Interviewer: A loop tyrosine, reached by two of the binder's loops, marks this site on a DUF2187 domain-containing protein from Pediococcus.

The target is: MVNTFQADRIVKCYKSNDLSKPFVGKISDVIDNDAIVDILDYDPSDRYAVYKVNYTVRVKICDIVPLEVKRHTQ

The starting nanobody is: EVKLVESGGGLVQPGGSLRLSCAASGFLLSSYHVGWYRQTPGKQRDLVADIMILGTTDYGDSVKGRFTISRDNTKNTVYLQMNSLKPEDTAVYYCAARKPGSPENNYWGQGTQVTVSS

The two are predicted to dock like this:
Amino acid sequence: MVNTFQADRIVKCYKSNDLSKPFVGKISDVIDNDAIVDILDYDPSDRYAVYKVNYTVRVKICDIVPLEVKRHTQ
Amino acid sequence: EVKLVESGGGLVQPGGSLRLSCAASGFLLSSYHVGWYRQTPGKQRDLVADIMILGTTDYGDSVKGRFTISRDNTKNTVYLQMNSLKPEDTAVYYCAARKPGSPENNYWGQGTQVTVSS
Repeated sequence: MVNTFQADRIVKCYKSNDLSKPFVGKISDVIDNDAIVDILDYDPSDRYAVYKVNYTVRVKICDIVPLEVKRHTQ
Repeated sequence: EVKLVESGGGLVQPGGSLRLSCAASGFLLSSYHVGWYRQTPGKQRDLVADIMILGTTDYGDSVKGRFTISRDNTKNTVYLQMNSLKPEDTAVYYCAARKPGSPENNYWGQGTQVTVSS
């Protein structure tokens, strides 16, 4: 379960204490059952919330899902 | 060596258009949230427009529908297209870049003056 959510993984975050809408981010750290997520894309209605948290939030791992990552054909 | 440089400011009549450029040297702007801010003397800097790393854009209420922020990764540059300019848009415009997780904007340009004279 924790192995699915590692640093540098891109995730969609459906719920947080800080933002009101879903957002996309990159995991910078995993602490217990939480992930520290650097925000990459957010709904503009959350602008001030994102500023308040300096583009970084702590979310529960149960509230995030990995995004599909493979798009390269070499 | 690492810097942001704004250009494209100037004097324009009301109703006119300008395009500002924000070019980065020494780092990839595509890895940053990039915003345009403006400031008049004696006032705080106000957000004008923001482009997120994954491309979603955001605008201040007073410029929605008139200004468009965009990104050209091949030129390591972010643009602000300003249409239907009003005297109230007169300000120094600053470009700033912030990487995720940073407690503040990592880089600021020196600013470019936009003057809309009636």

How do they meet?

Designer: The binder's H33 and R98 flank that tyrosine, target Y55, while its CDR2 loop follows the target from L40 to R47. Numbering is sequential along each chain, with no antibody scheme. All structures and binding outcomes here are computed, and none has been tested by experiment.

Interviewer: What comes of the binder substitutions D to S at position 58 and P to G at position 100?

Designer: Predicted affinity is higher, so this mutant becomes the incumbent, the design that later substitutions build on. S58 gives up a salt bridge to target R47, and G100 only grazes target D38, where proline rested. However, binder G101 gains a backbone hydrogen bond to D38, and R98 reaches target Y51. Glycine may let CDR3 settle differently, though neither substitution is isolated.

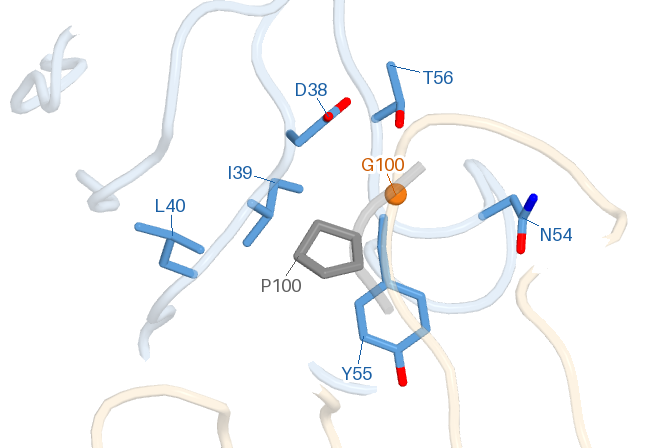
P to G at position 100, old side chain gray and new residue orange, near target D38, N54 and Y55 in blue. The close-ups each come from a single predicted structure, whose polar contacts are dashed; the text follows the consensus of the predictions, so the two can differ.

Interviewer: And T to V at position 57 with G to R at position 101?

Designer: It is predicted to bind far more weakly. Position 57 has little contact to lose, but G101's backbone hydrogen bonds to target D38 and T56 give way to arginine lying against target N54 and T56. That backbone arrangement may need glycine.

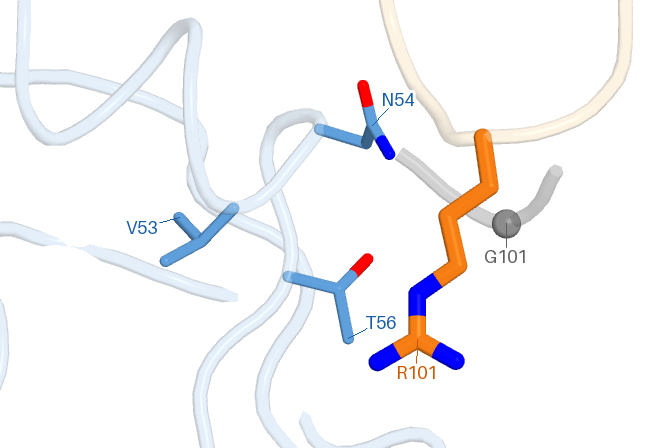
G to R at position 101, beside target V53, N54 and T56.

Interviewer: What about M to K at position 52 and N to G at position 106?

Designer: The predicted effect is strongly negative, with no reliable bound pose. Binder M52 lies against target D41 and Y42, whereas N106 hardly meets the target. Burying a charge at 52 is a plausible cost.

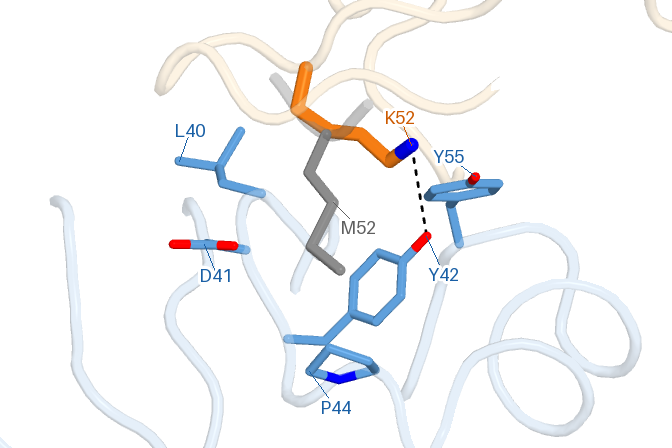
M to K at position 52, near target D41 and Y42.

Interviewer: Take D to F at position 50 and M to F at position 52.

Designer: This is expected to be a much weaker binder, and its placement is uncertain. Binder D50 hydrogen-bonds to target Y42, which M52 also touches. Two rigid rings may crowd that spot, but the pair cannot convict either alone.

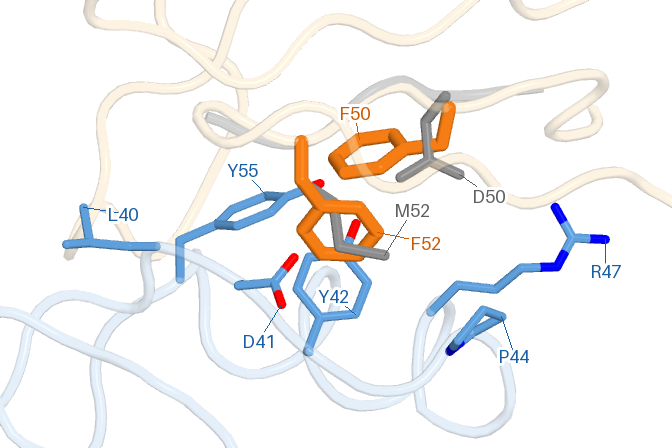
D to F at position 50 and M to F at position 52, around target Y42 and Y55.

Interviewer: How about S to D at position 58 with R to F at position 98?

Designer: This mutant is predicted to bind more tightly and becomes the incumbent. D58 restores the salt bridge to target R47. F98 meets target Y51 and Y55 as arginine did, and its ring may suit those tyrosines better. Binder N106 also gains a hydrogen bond to target N54, while G101 loses its bond to target D38. Either substitution could account for the gain.

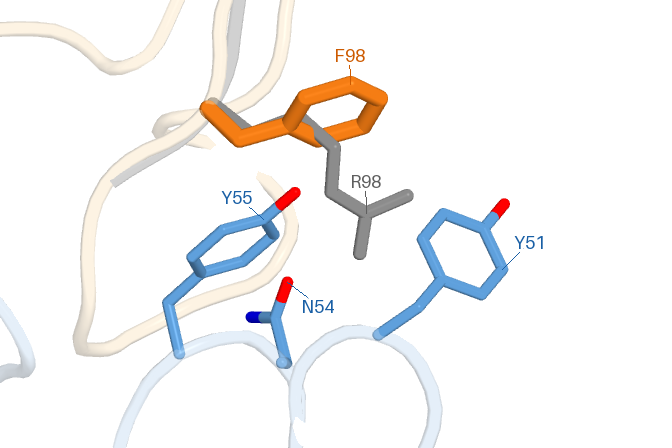
R to F at position 98, beside target Y51, N54 and Y55.

Interviewer: What of I to V at position 53 and L to S at position 54?

Designer: Predicted affinity is far lower, and no convincing complex emerges. Binder I53 and L54 both cover target L40 and pair with its backbone, and L54 also reaches target V24 and D41. Shorter side chains probably leave the hydrophobic patch poorly covered.

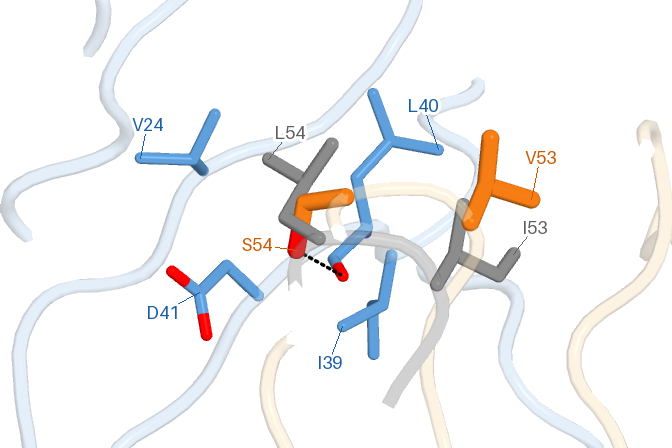
I to V at position 53 and L to S at position 54, near target V24 and L40.

Interviewer: And M to W at position 52 with K to E at position 99?

Designer: It is expected to be a far weaker binder, with no dependable pose. Tryptophan may not fit where methionine meets target D41, Y42 and P44. Binder K99 makes only faint contact, but reversing its charge could matter too.

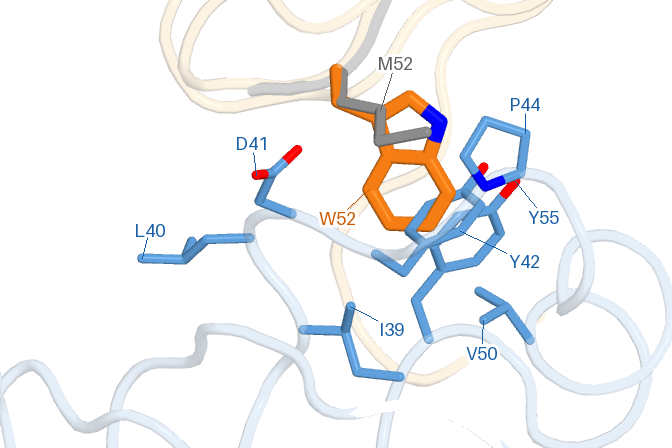
M to W at position 52, among target D41, Y42 and P44.

Interviewer: What about M to I at position 52 and P to N at position 103?

Designer: The predicted effect is strongly negative, leaving the pose unresolved. Isoleucine is hydrophobic but branches near the backbone, so it may lack methionine's reach. Binder P103 only brushes target N54, though it could shape the loop.

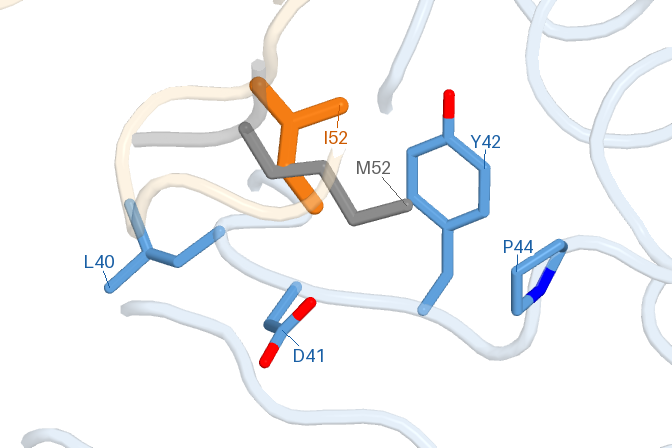
M to I at position 52, near target L40, D41 and Y42.

Interviewer: Suppose M to I at position 52 comes with S to Y at position 102.

Designer: Predicted affinity is again much lower, without a trustworthy pose. Binder S102 is peripheral, just skimming target N54. Two losses sharing isoleucine suggest that hydrophobicity alone is insufficient at 52.

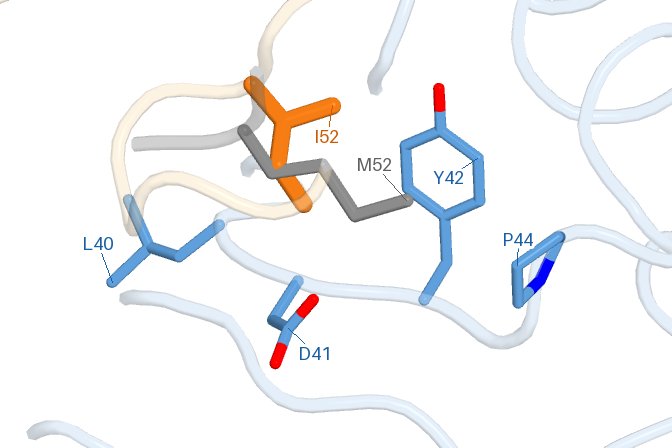
M to I at position 52, with target D41, Y42 and P44.

Interviewer: How do L to V at position 54 and F to Y at position 98 fare?

Designer: The mutant is predicted to bind far more weakly and cannot be placed reliably. Valine may fall short of target V24, and the added hydroxyl may sit poorly by target Y51 and Y55.

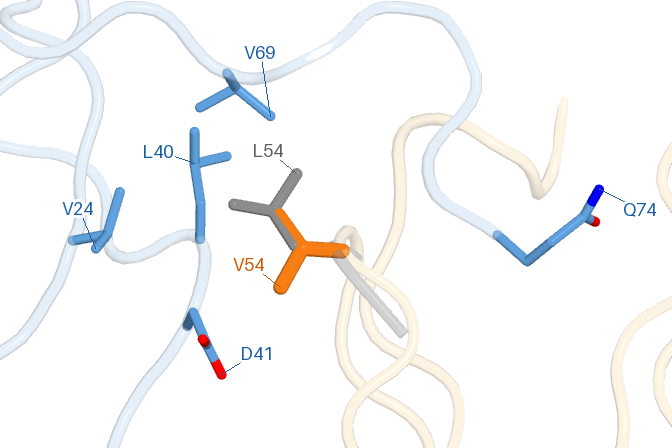
L to V at position 54, near target V24, L40 and D41.

Interviewer: And L to I at position 54 with F to I at position 98?

Designer: A much weaker binder is expected, its pose uncertain. Position 54 keeps its size but changes branching over target L40, while 98 loses its ring beside the target tyrosines. Either change of shape could be responsible.

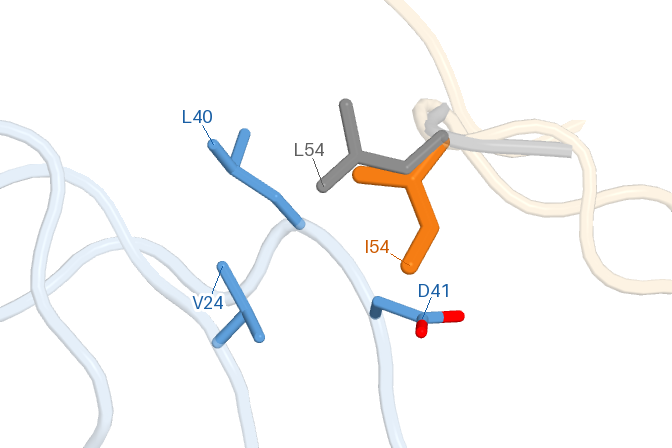
L to I at position 54, beside target V24, L40 and D41.

Interviewer: Consider D to H at position 50 and D to K at position 58.

Designer: Predicted affinity is far lower, with no credible complex. Lysine replaces target R47's salt-bridge partner with a like charge, which probably repels it. Histidine's effect near target Y42 cannot be separated out.

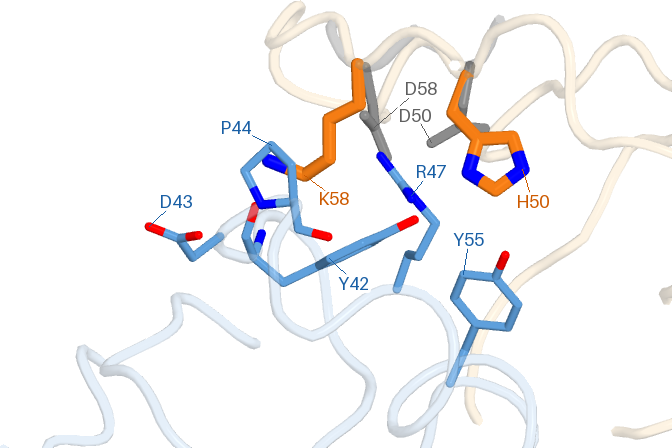
D to H at position 50 and D to K at position 58, near target Y42 and R47.

Interviewer: What about T to I at position 57 and K to T at position 99?

Designer: Predicted affinity is essentially unchanged, and the incumbent stays. Before and after, position 57 only grazes target P44 and position 99 only skims the area around target Y55, which likely explains the tolerance.

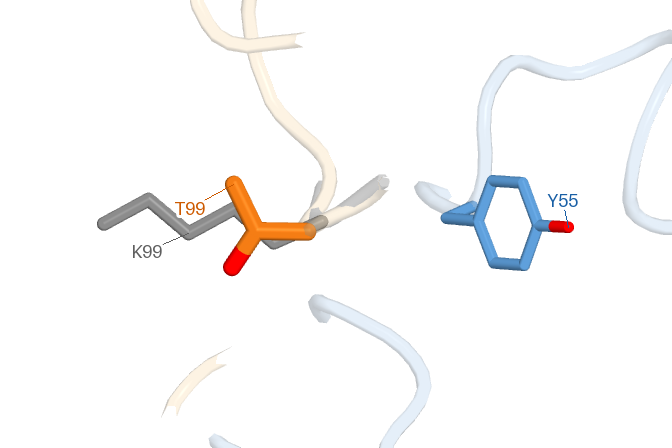
K to T at position 99, beside target Y55.

Interviewer: And D to Y at both positions 50 and 58?

Designer: The predicted effect is strongly negative, and the binder's placement is doubtful. Tyrosine cannot replace D58's salt bridge to target R47, and the added bulk may crowd target Y42 and P44.

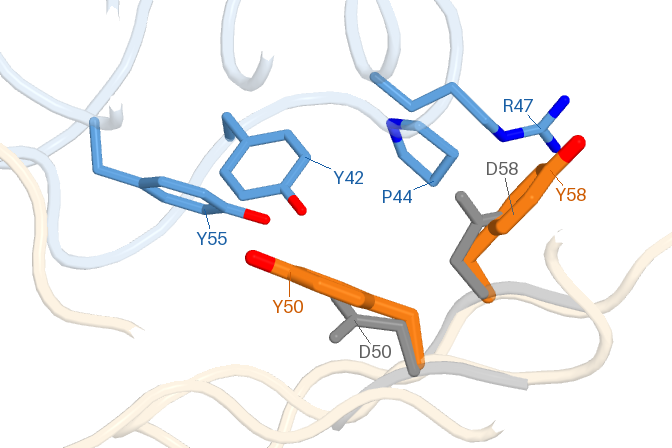
D to Y at positions 50 and 58, around target Y42, P44 and R47.

Interviewer: Take L to P at position 54 with S to G at position 102.

Designer: It is predicted to bind much more weakly, with no settled pose. Proline lacks an amide hydrogen and constrains the chain, so it may disrupt L54's backbone pairing with target L40. Glycine might also loosen CDR3.

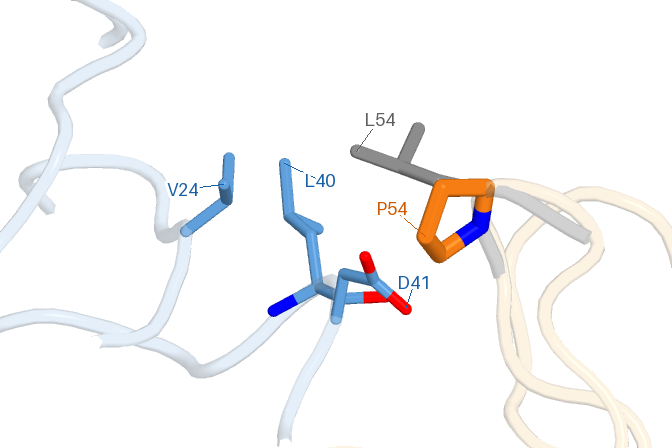
L to P at position 54, near target V24, L40 and D41.

Interviewer: How about F to W at position 98 and P to H at position 103?

Designer: Predicted affinity is much lower. W98 hydrogen-bonds to target Y55 but leaves Y51, and H103 makes no lasting contact. The hydrogen bonds from binder D50 to target Y42 and binder N106 to target N54 disappear, so the larger ring may be shifting the interface.

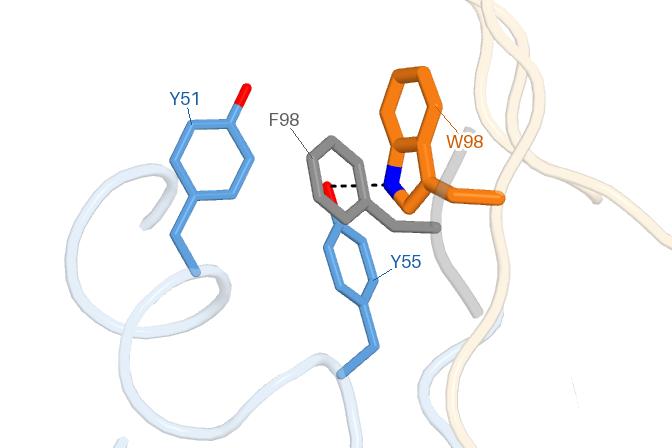
F to W at position 98, beside target Y51 and Y55.

Interviewer: What of I to W at position 53 and N to H at position 106?

Designer: This is expected to be a far weaker binder. W53 newly reaches target I10 and V69, but binder L54 loses its packing and backbone bond with target L40, bonding to D41 instead. H106 also forfeits the hydrogen bond to target N54. The extra reach apparently does not repay those losses.

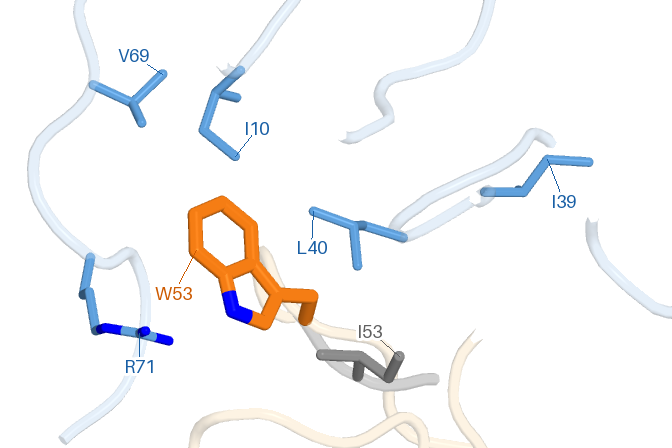
I to W at position 53, among target I10, L40 and V69.

Interviewer: And D to F at position 50 with P to T at position 103?

Designer: The predicted effect is positive, making this the incumbent. F50 trades a hydrogen bond to target Y42 for packing against both Y42 and Y55. Binder H33 loses contact with Y42, while Y59 gains a backbone bond to target R47. T103 remains peripheral, so the ring is the likelier contributor, though it is not isolated. This also suggests that the earlier double-phenylalanine mutant suffers from position 52 or from the combination.

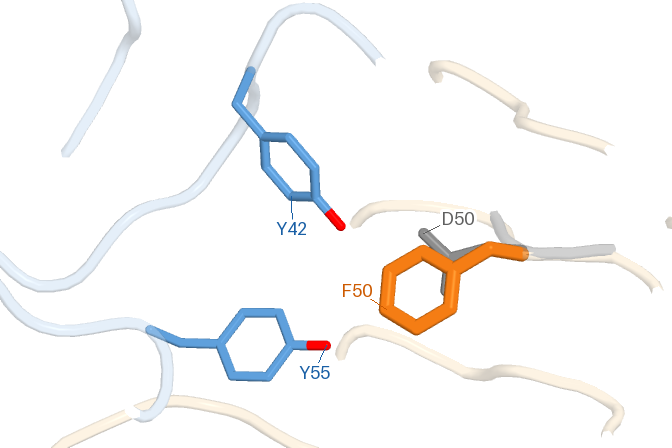
D to F at position 50, beside target Y42 and Y55.

Interviewer: What about H to Q at position 33 and G to L at position 100?

Designer: Predicted affinity is far lower, with no reliable pose. Binder H33 hydrogen-bonds to the backbone of target I39 and rests against L40 and Y55. Glutamine may not do both jobs, and leucine may crowd CDR3.

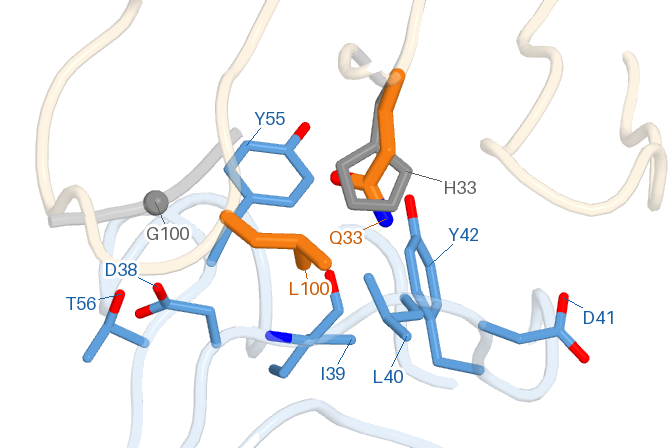
H to Q at position 33 and G to L at position 100, near target D38, I39 and Y55.

Interviewer: Which design comes out best overall?

Designer: The incumbent carrying F50, F98, G100 and T103, with D58 as at the start. It is predicted to bind far more tightly than the starting nanobody, and its modelled interface is confident.

Its sequence is: EVKLVESGGGLVQPGGSLRLSCAASGFLLSSYHVGWYRQTPGKQRDLVAFIMILGTTDYGDSVKGRFTISRDNTKNTVYLQMNSLKPEDTAVYYCAAFKGGSTENNYWGQGTQVTVSS

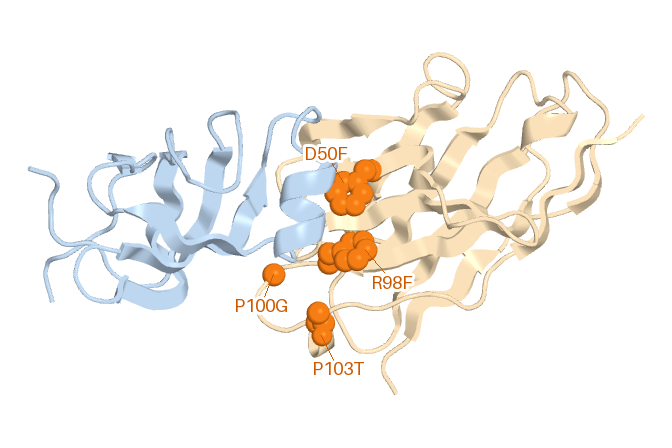
The whole final complex, with the target pale blue, the binder pale orange and side chains that differ from the start as orange spheres.

Interviewer: So what does this target want from a binder?

Designer: The predictions favor phenylalanines at binder positions 50 and 98 against target Y42, Y51 and Y55, a flexible methionine at 52, and I53 and L54 over target L40 with backbone pairing intact. They also favor an acid at 58 facing target R47, histidine at 33, and glycine at 101 for backbone hydrogen bonds, with N106 bonding to target N54. Positions 57 and 99 appear more tolerant.

Because substitutions come in pairs, the warnings are inferences. The predictions disfavor charge, branching or rings at 52, shortening or reshaping L54, a positive charge at 58, tryptophan at 53 or 98, and bulky replacements for the CDR3 glycines.